The target is a DUF5340 domain-containing protein from Cyanophyceae.

Target sequence: MKPIPLPSHVHYELLLQLLERKTLAAVEQQPALKEQVQQMIISLRKAFAQQKQLEDICKQTQVSFECRWSLNSVAAPFDESPNIPSQTPSNVNHT

Starting minibinder sequence: SELEELAEEILRNALEATRGLIEVLEEIEREGGSGLSPEEIEQILSIARREAEFIERILEERRQ

All structures and binding effects described here are computed, and would have to be confirmed by experiment.

In the first round, the binder swap I28T leaves predicted binding essentially unaffected. Isoleucine in helix 1 rests against target V27, whereas the smaller, more polar threonine only grazes target A26, V27 and L33. The starting design remains the parent, the best design so far.

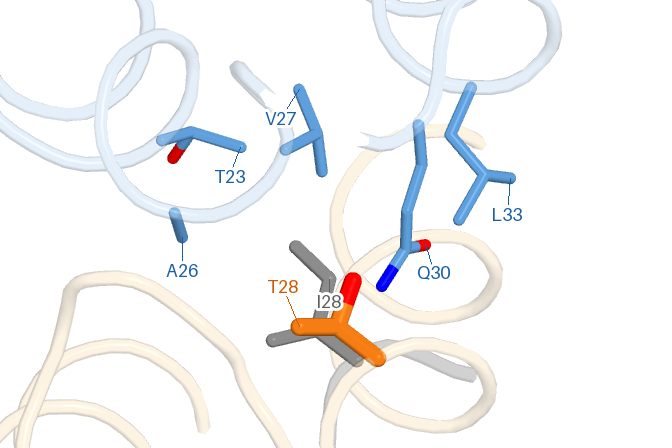
I28T near target A26, V27 and L33, with the old side chain gray, the new one orange and target residues blue. The close-ups each come from a single predicted structure, whose polar contacts are dashed; the discussion ignores those that don't recur across predictions.

Owing to E51D in helix 2, the modelled complex weakens. Aspartate keeps glutamate's contact with target H11 and adds hydrogen bonds to target H11 and S70, so the contacts do not explain the decline.

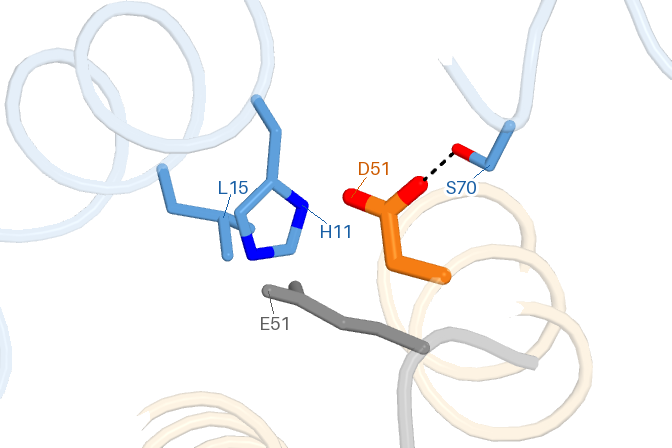
E51D with target H11, L15 and S70.

In silico, the A14V variant's affinity improves greatly over the parent's. Alanine in helix 1 meets target Y12, and valine reaches target L44 as well, probably filling hydrophobic space with its two extra methyl groups. Binder I55 and I58 also gain contacts with target P7 and R68, respectively. This variant becomes the parent.

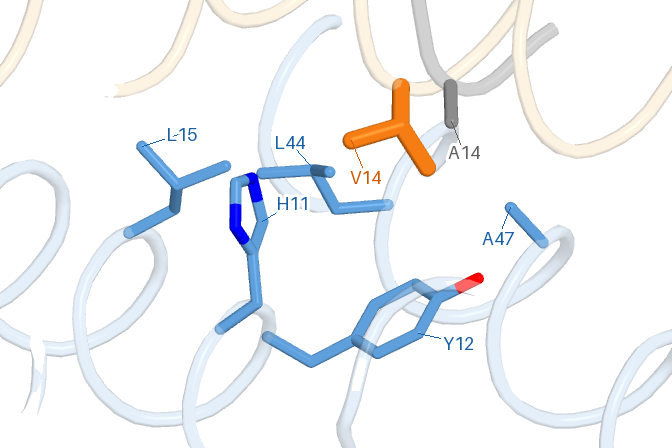
A14V with target Y12, L15 and L44.

The I58L variant, built from this parent, is predicted to bind about equally well. The helix 2 side chain trades target P5 for P7 while keeping R68, which suggests that either aliphatic shape fits.

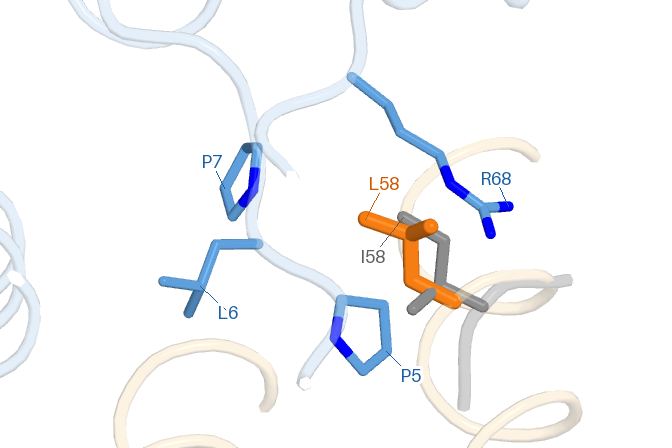
I58L beside target P5, P7 and R68.

With the parent as the baseline, E31P keeps computed affinity roughly level. Glutamate only brushes target Q30, and proline makes no lasting contact. Proline usually disrupts helices, but may be tolerated this late in helix 1.

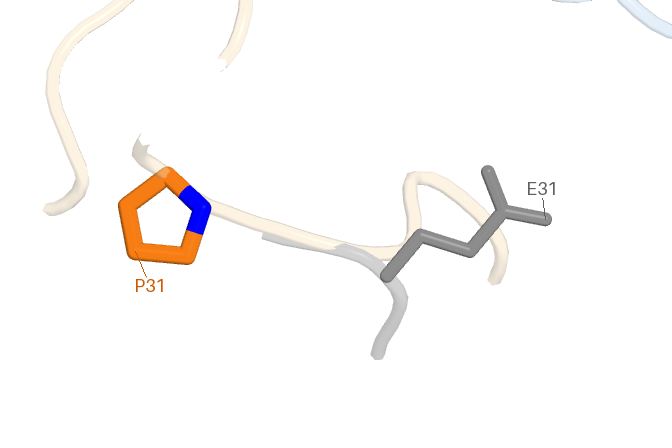
E31P, with the old binder overlaid on the new pose and no target residue near enough to draw.

In terms of predicted binding, L21W is an improvement over the parent. Leucine in helix 1 touches target L19 and T23. Tryptophan extends to target L15, L18 and M40 and hydrogen-bonds to T23. Its wider coverage of this largely nonpolar patch appears to outweigh contacts lost by binder I44, I47 and I58. The swap is carried forward.

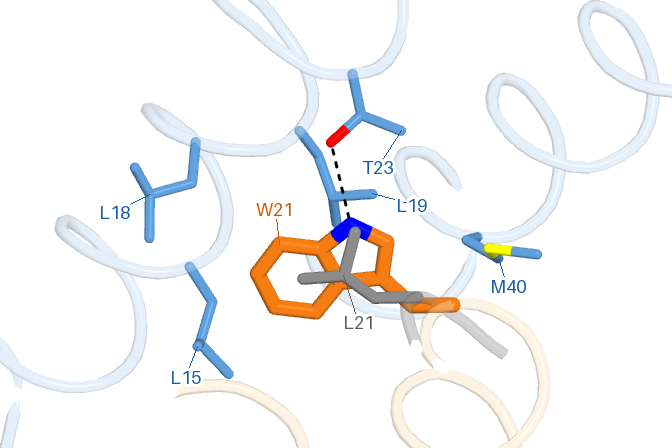
L21W among target L15, L18, L19, T23 and M40.

With W21F, modelled binding suffers. Phenylalanine still lies against target L15, L18, L19 and T23, but gives up the hydrogen bond and target M40. Binder I10, V14 and A17 also lose contacts, so the cost may be spread along helix 1. The parent keeps W21.

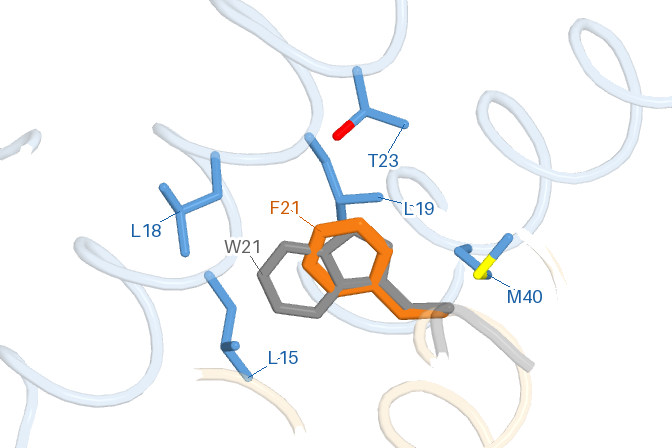
W21F among target L15, L18, L19, T23 and M40.

Owing to E31R/R62V, the predicted complex strengthens. Binder R31 packs against and hydrogen-bonds to target Q30, which glutamate scarcely reached, while position 62 in helix 2 touches target P5 before and after. The new bond is a plausible contributor, but neither swap is tested alone. Both enter the parent.

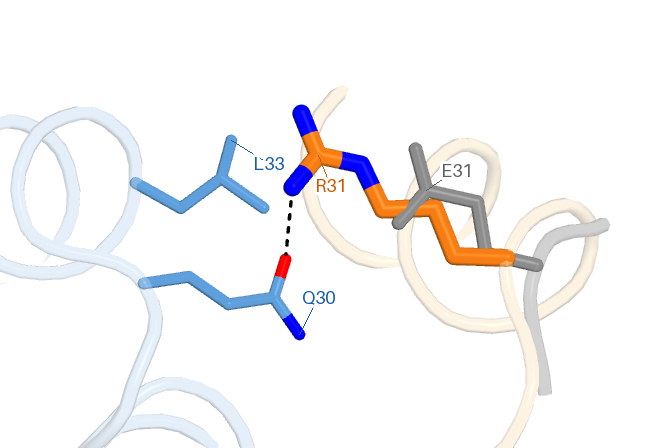
E31R with target Q30 and L33.

In silico, the V24I/V62K variant's affinity declines relative to the parent's. In helix 1, isoleucine keeps target V37 and M40 but exchanges L33 for Q36. Lysine retains the contact with target P5, placing a charged residue beside a nonpolar ring, and binder R50 picks up target L71. Either swap could be responsible.

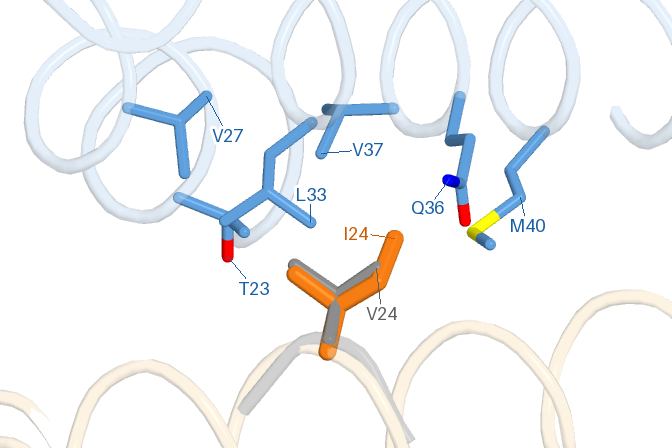
V24I with target L33, Q36, V37 and M40.

The R50K variant is expected to be neither a clearly stronger nor a clearly weaker binder than the parent. Neither of these positively charged helix 2 side chains holds a steady target contact, and the separation of binder I55 from target H11 carries no evident cost.

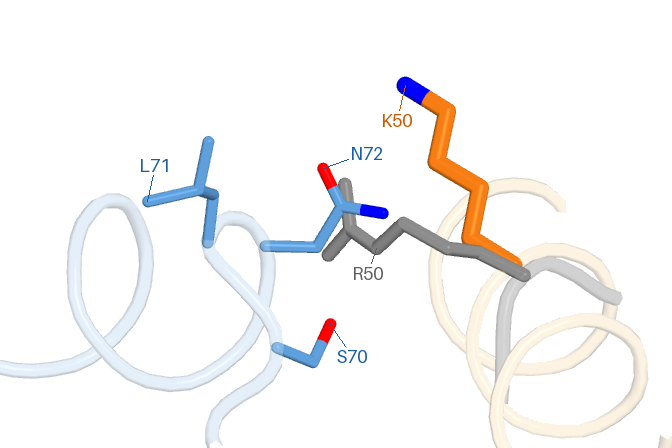
R50K near target S70, L71 and N72.

Against the same parent, S34N keeps predicted affinity near baseline. Serine in the loop between the helices sits on target A26, while asparagine only skims target A25, A26 and Q29. The serine contact therefore seems to contribute little.

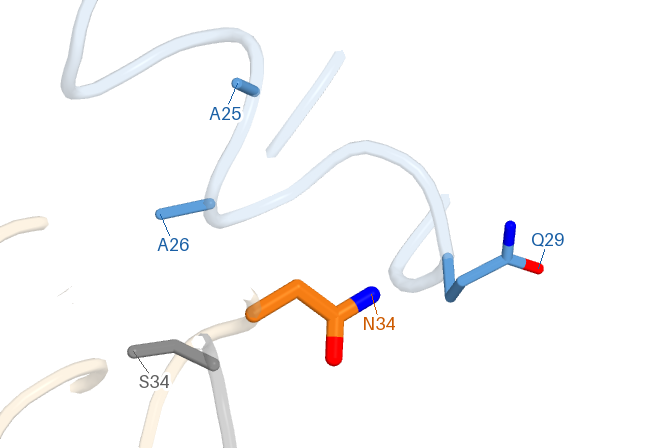
S34N near target A25, A26 and Q29, with the old binder overlaid on the new pose.

For computed binding, G20A is neither a real gain nor a real loss. The added methyl group in helix 1 settles on target M40, which glycine hardly touched. Binder W21 also gains target M40, and binder V24 shifts from target V37 to Q36. The extra packing brings no clear benefit, and the parent stands.

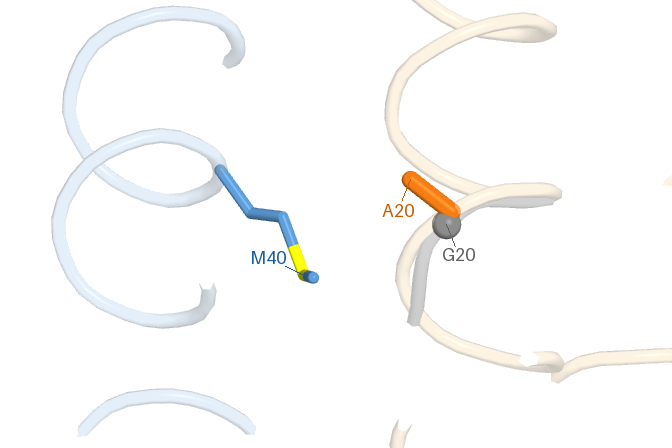
G20A beside target M40.

In the case of A7F, predicted binding suffers. Alanine in helix 1 lies at the edge of contact with target I4, L6 and L54, and phenylalanine engages these along with Q51 and C58. However, binder L3 loses target L54 and I57, and binder I10 loses target Q51. The ring may wedge its neighbours away from the surface.

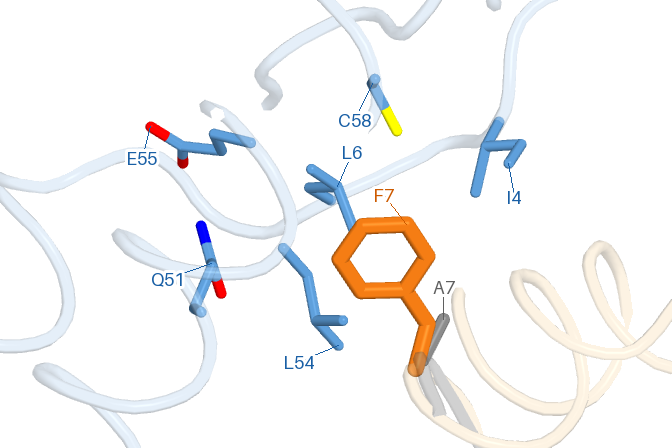
A7F among target I4, L6, Q51, L54 and C58.

Owing to I10S/I58W, the modelled complex weakens sharply. Binder I10 in helix 1 lies across target A47, Q50, Q51 and L54, whereas serine makes only glancing contacts. Tryptophan at 58 adds target P7 and R68 to P5, while binder F54 loses target P7, H11 and R68. Lost hydrophobic packing and competition between the rings are both plausible causes, and this round cannot separate them.

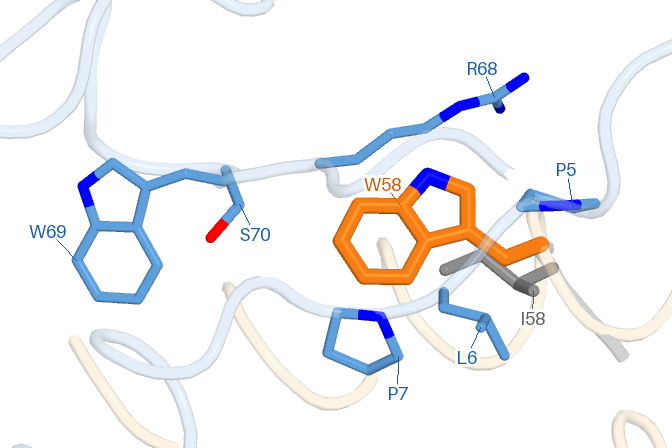
I58W with target P5, P7 and R68.

In silico, W21F, now made in the parent carrying E31R/R62V, improves affinity. Phenylalanine again keeps target L15, L18, L19 and T23 without the hydrogen bond. Here, though, tryptophan has no steady contact with target M40 to surrender, and the earlier losses at binder positions 10, 14 and 17 do not recur. As before, binder V24 gains target Q36 and binder I47 gains target L14, although target V37 now parts from binder V24, and target H11 from binder I55. The contacts only partly explain the reversal, which suggests that the preferred ring depends on the surrounding sequence. F21 is carried forward.

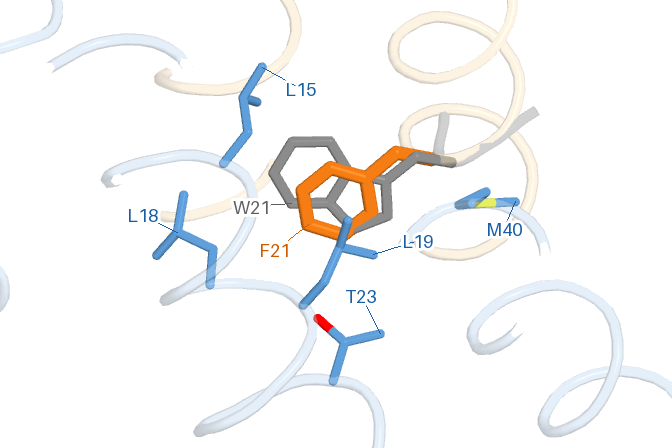
W21F with target L15, L18, L19, T23 and M40.

The F54K variant, built from the new parent, is predicted to be the weaker binder. Phenylalanine in helix 2 spans target P7, H11, R68, W69 and S70, of which lysine keeps only S70. Binder E51 also loses its hydrogen bond to target S73. Despite gains by binder T18, I55 and I58, a flexible, charged chain apparently cannot replace the flat ring.

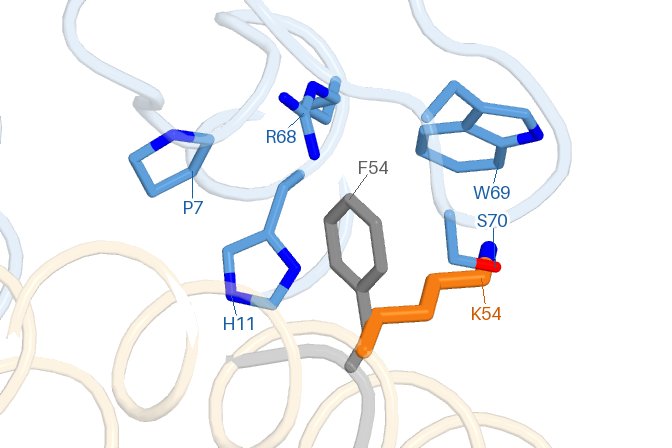
F54K with target P7, H11, R68, W69 and S70.

With the parent as the baseline, L6M leaves computed affinity about where it was. Methionine in helix 1 preserves leucine's contact with target L54 and adds Q53, consistent with one hydrophobic chain standing in for another. The parent is retained.

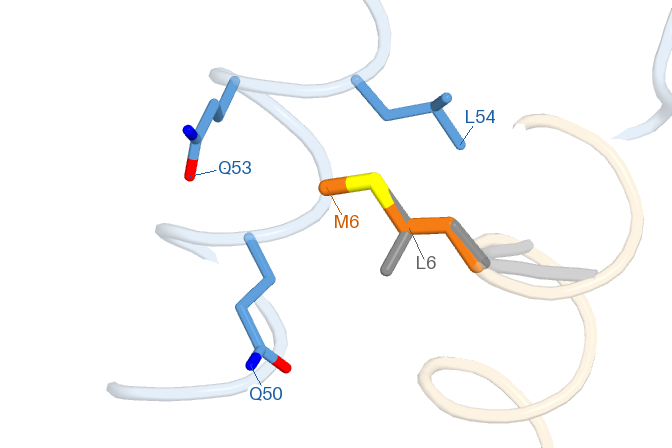
L6M beside target Q50, Q53 and L54.

The best design overall carries A14V/L21F/E31R/R62V. It is predicted to bind far better than the starting design, and its interface is modelled with confidence.

Final sequence: SELEELAEEILRNVLEATRGFIEVLEEIERRGGSGLSPEEIEQILSIARREAEFIERILEEVRQ

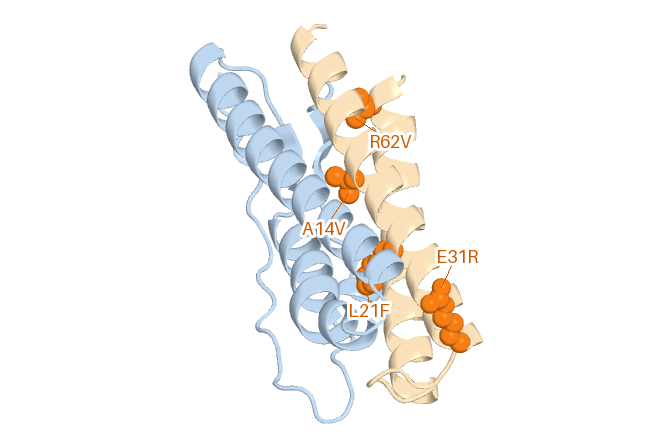
The final complex, with the target pale blue, the binder pale orange and side chains that differ from the start as orange spheres.

For this target, the predictions favor a hydrophobic face on helix 1, with each side chain sized to its site. Binder L3 and I10 cover the region around target L54, valine suits position 14 against target Y12, and an aromatic ring at 21 covers target L15, L18, L19 and T23. Phenylalanine is preferred there when the binder also carries R31 and V62, and tryptophan when it does not. That pair is itself favored, with arginine hydrogen-bonding to target Q30 and valine resting on target P5. On helix 2, the predictions favor glutamate at 51 beside target H11 and S73, and phenylalanine at 54 against target P7, H11 and R68 to S70.

They argue against a bulky ring at binder position 7, aspartate at 51, lysine at 54, and the combinations V24I/V62K and especially I10S/I58W. Binder positions 6, 20, 28, 34 and 50 tolerate the modest swaps tried, as 58 tolerates leucine, without a predicted gain. Added bulk is best judged by its effect on the whole interface, since a side chain can gain contacts at its neighbours' expense.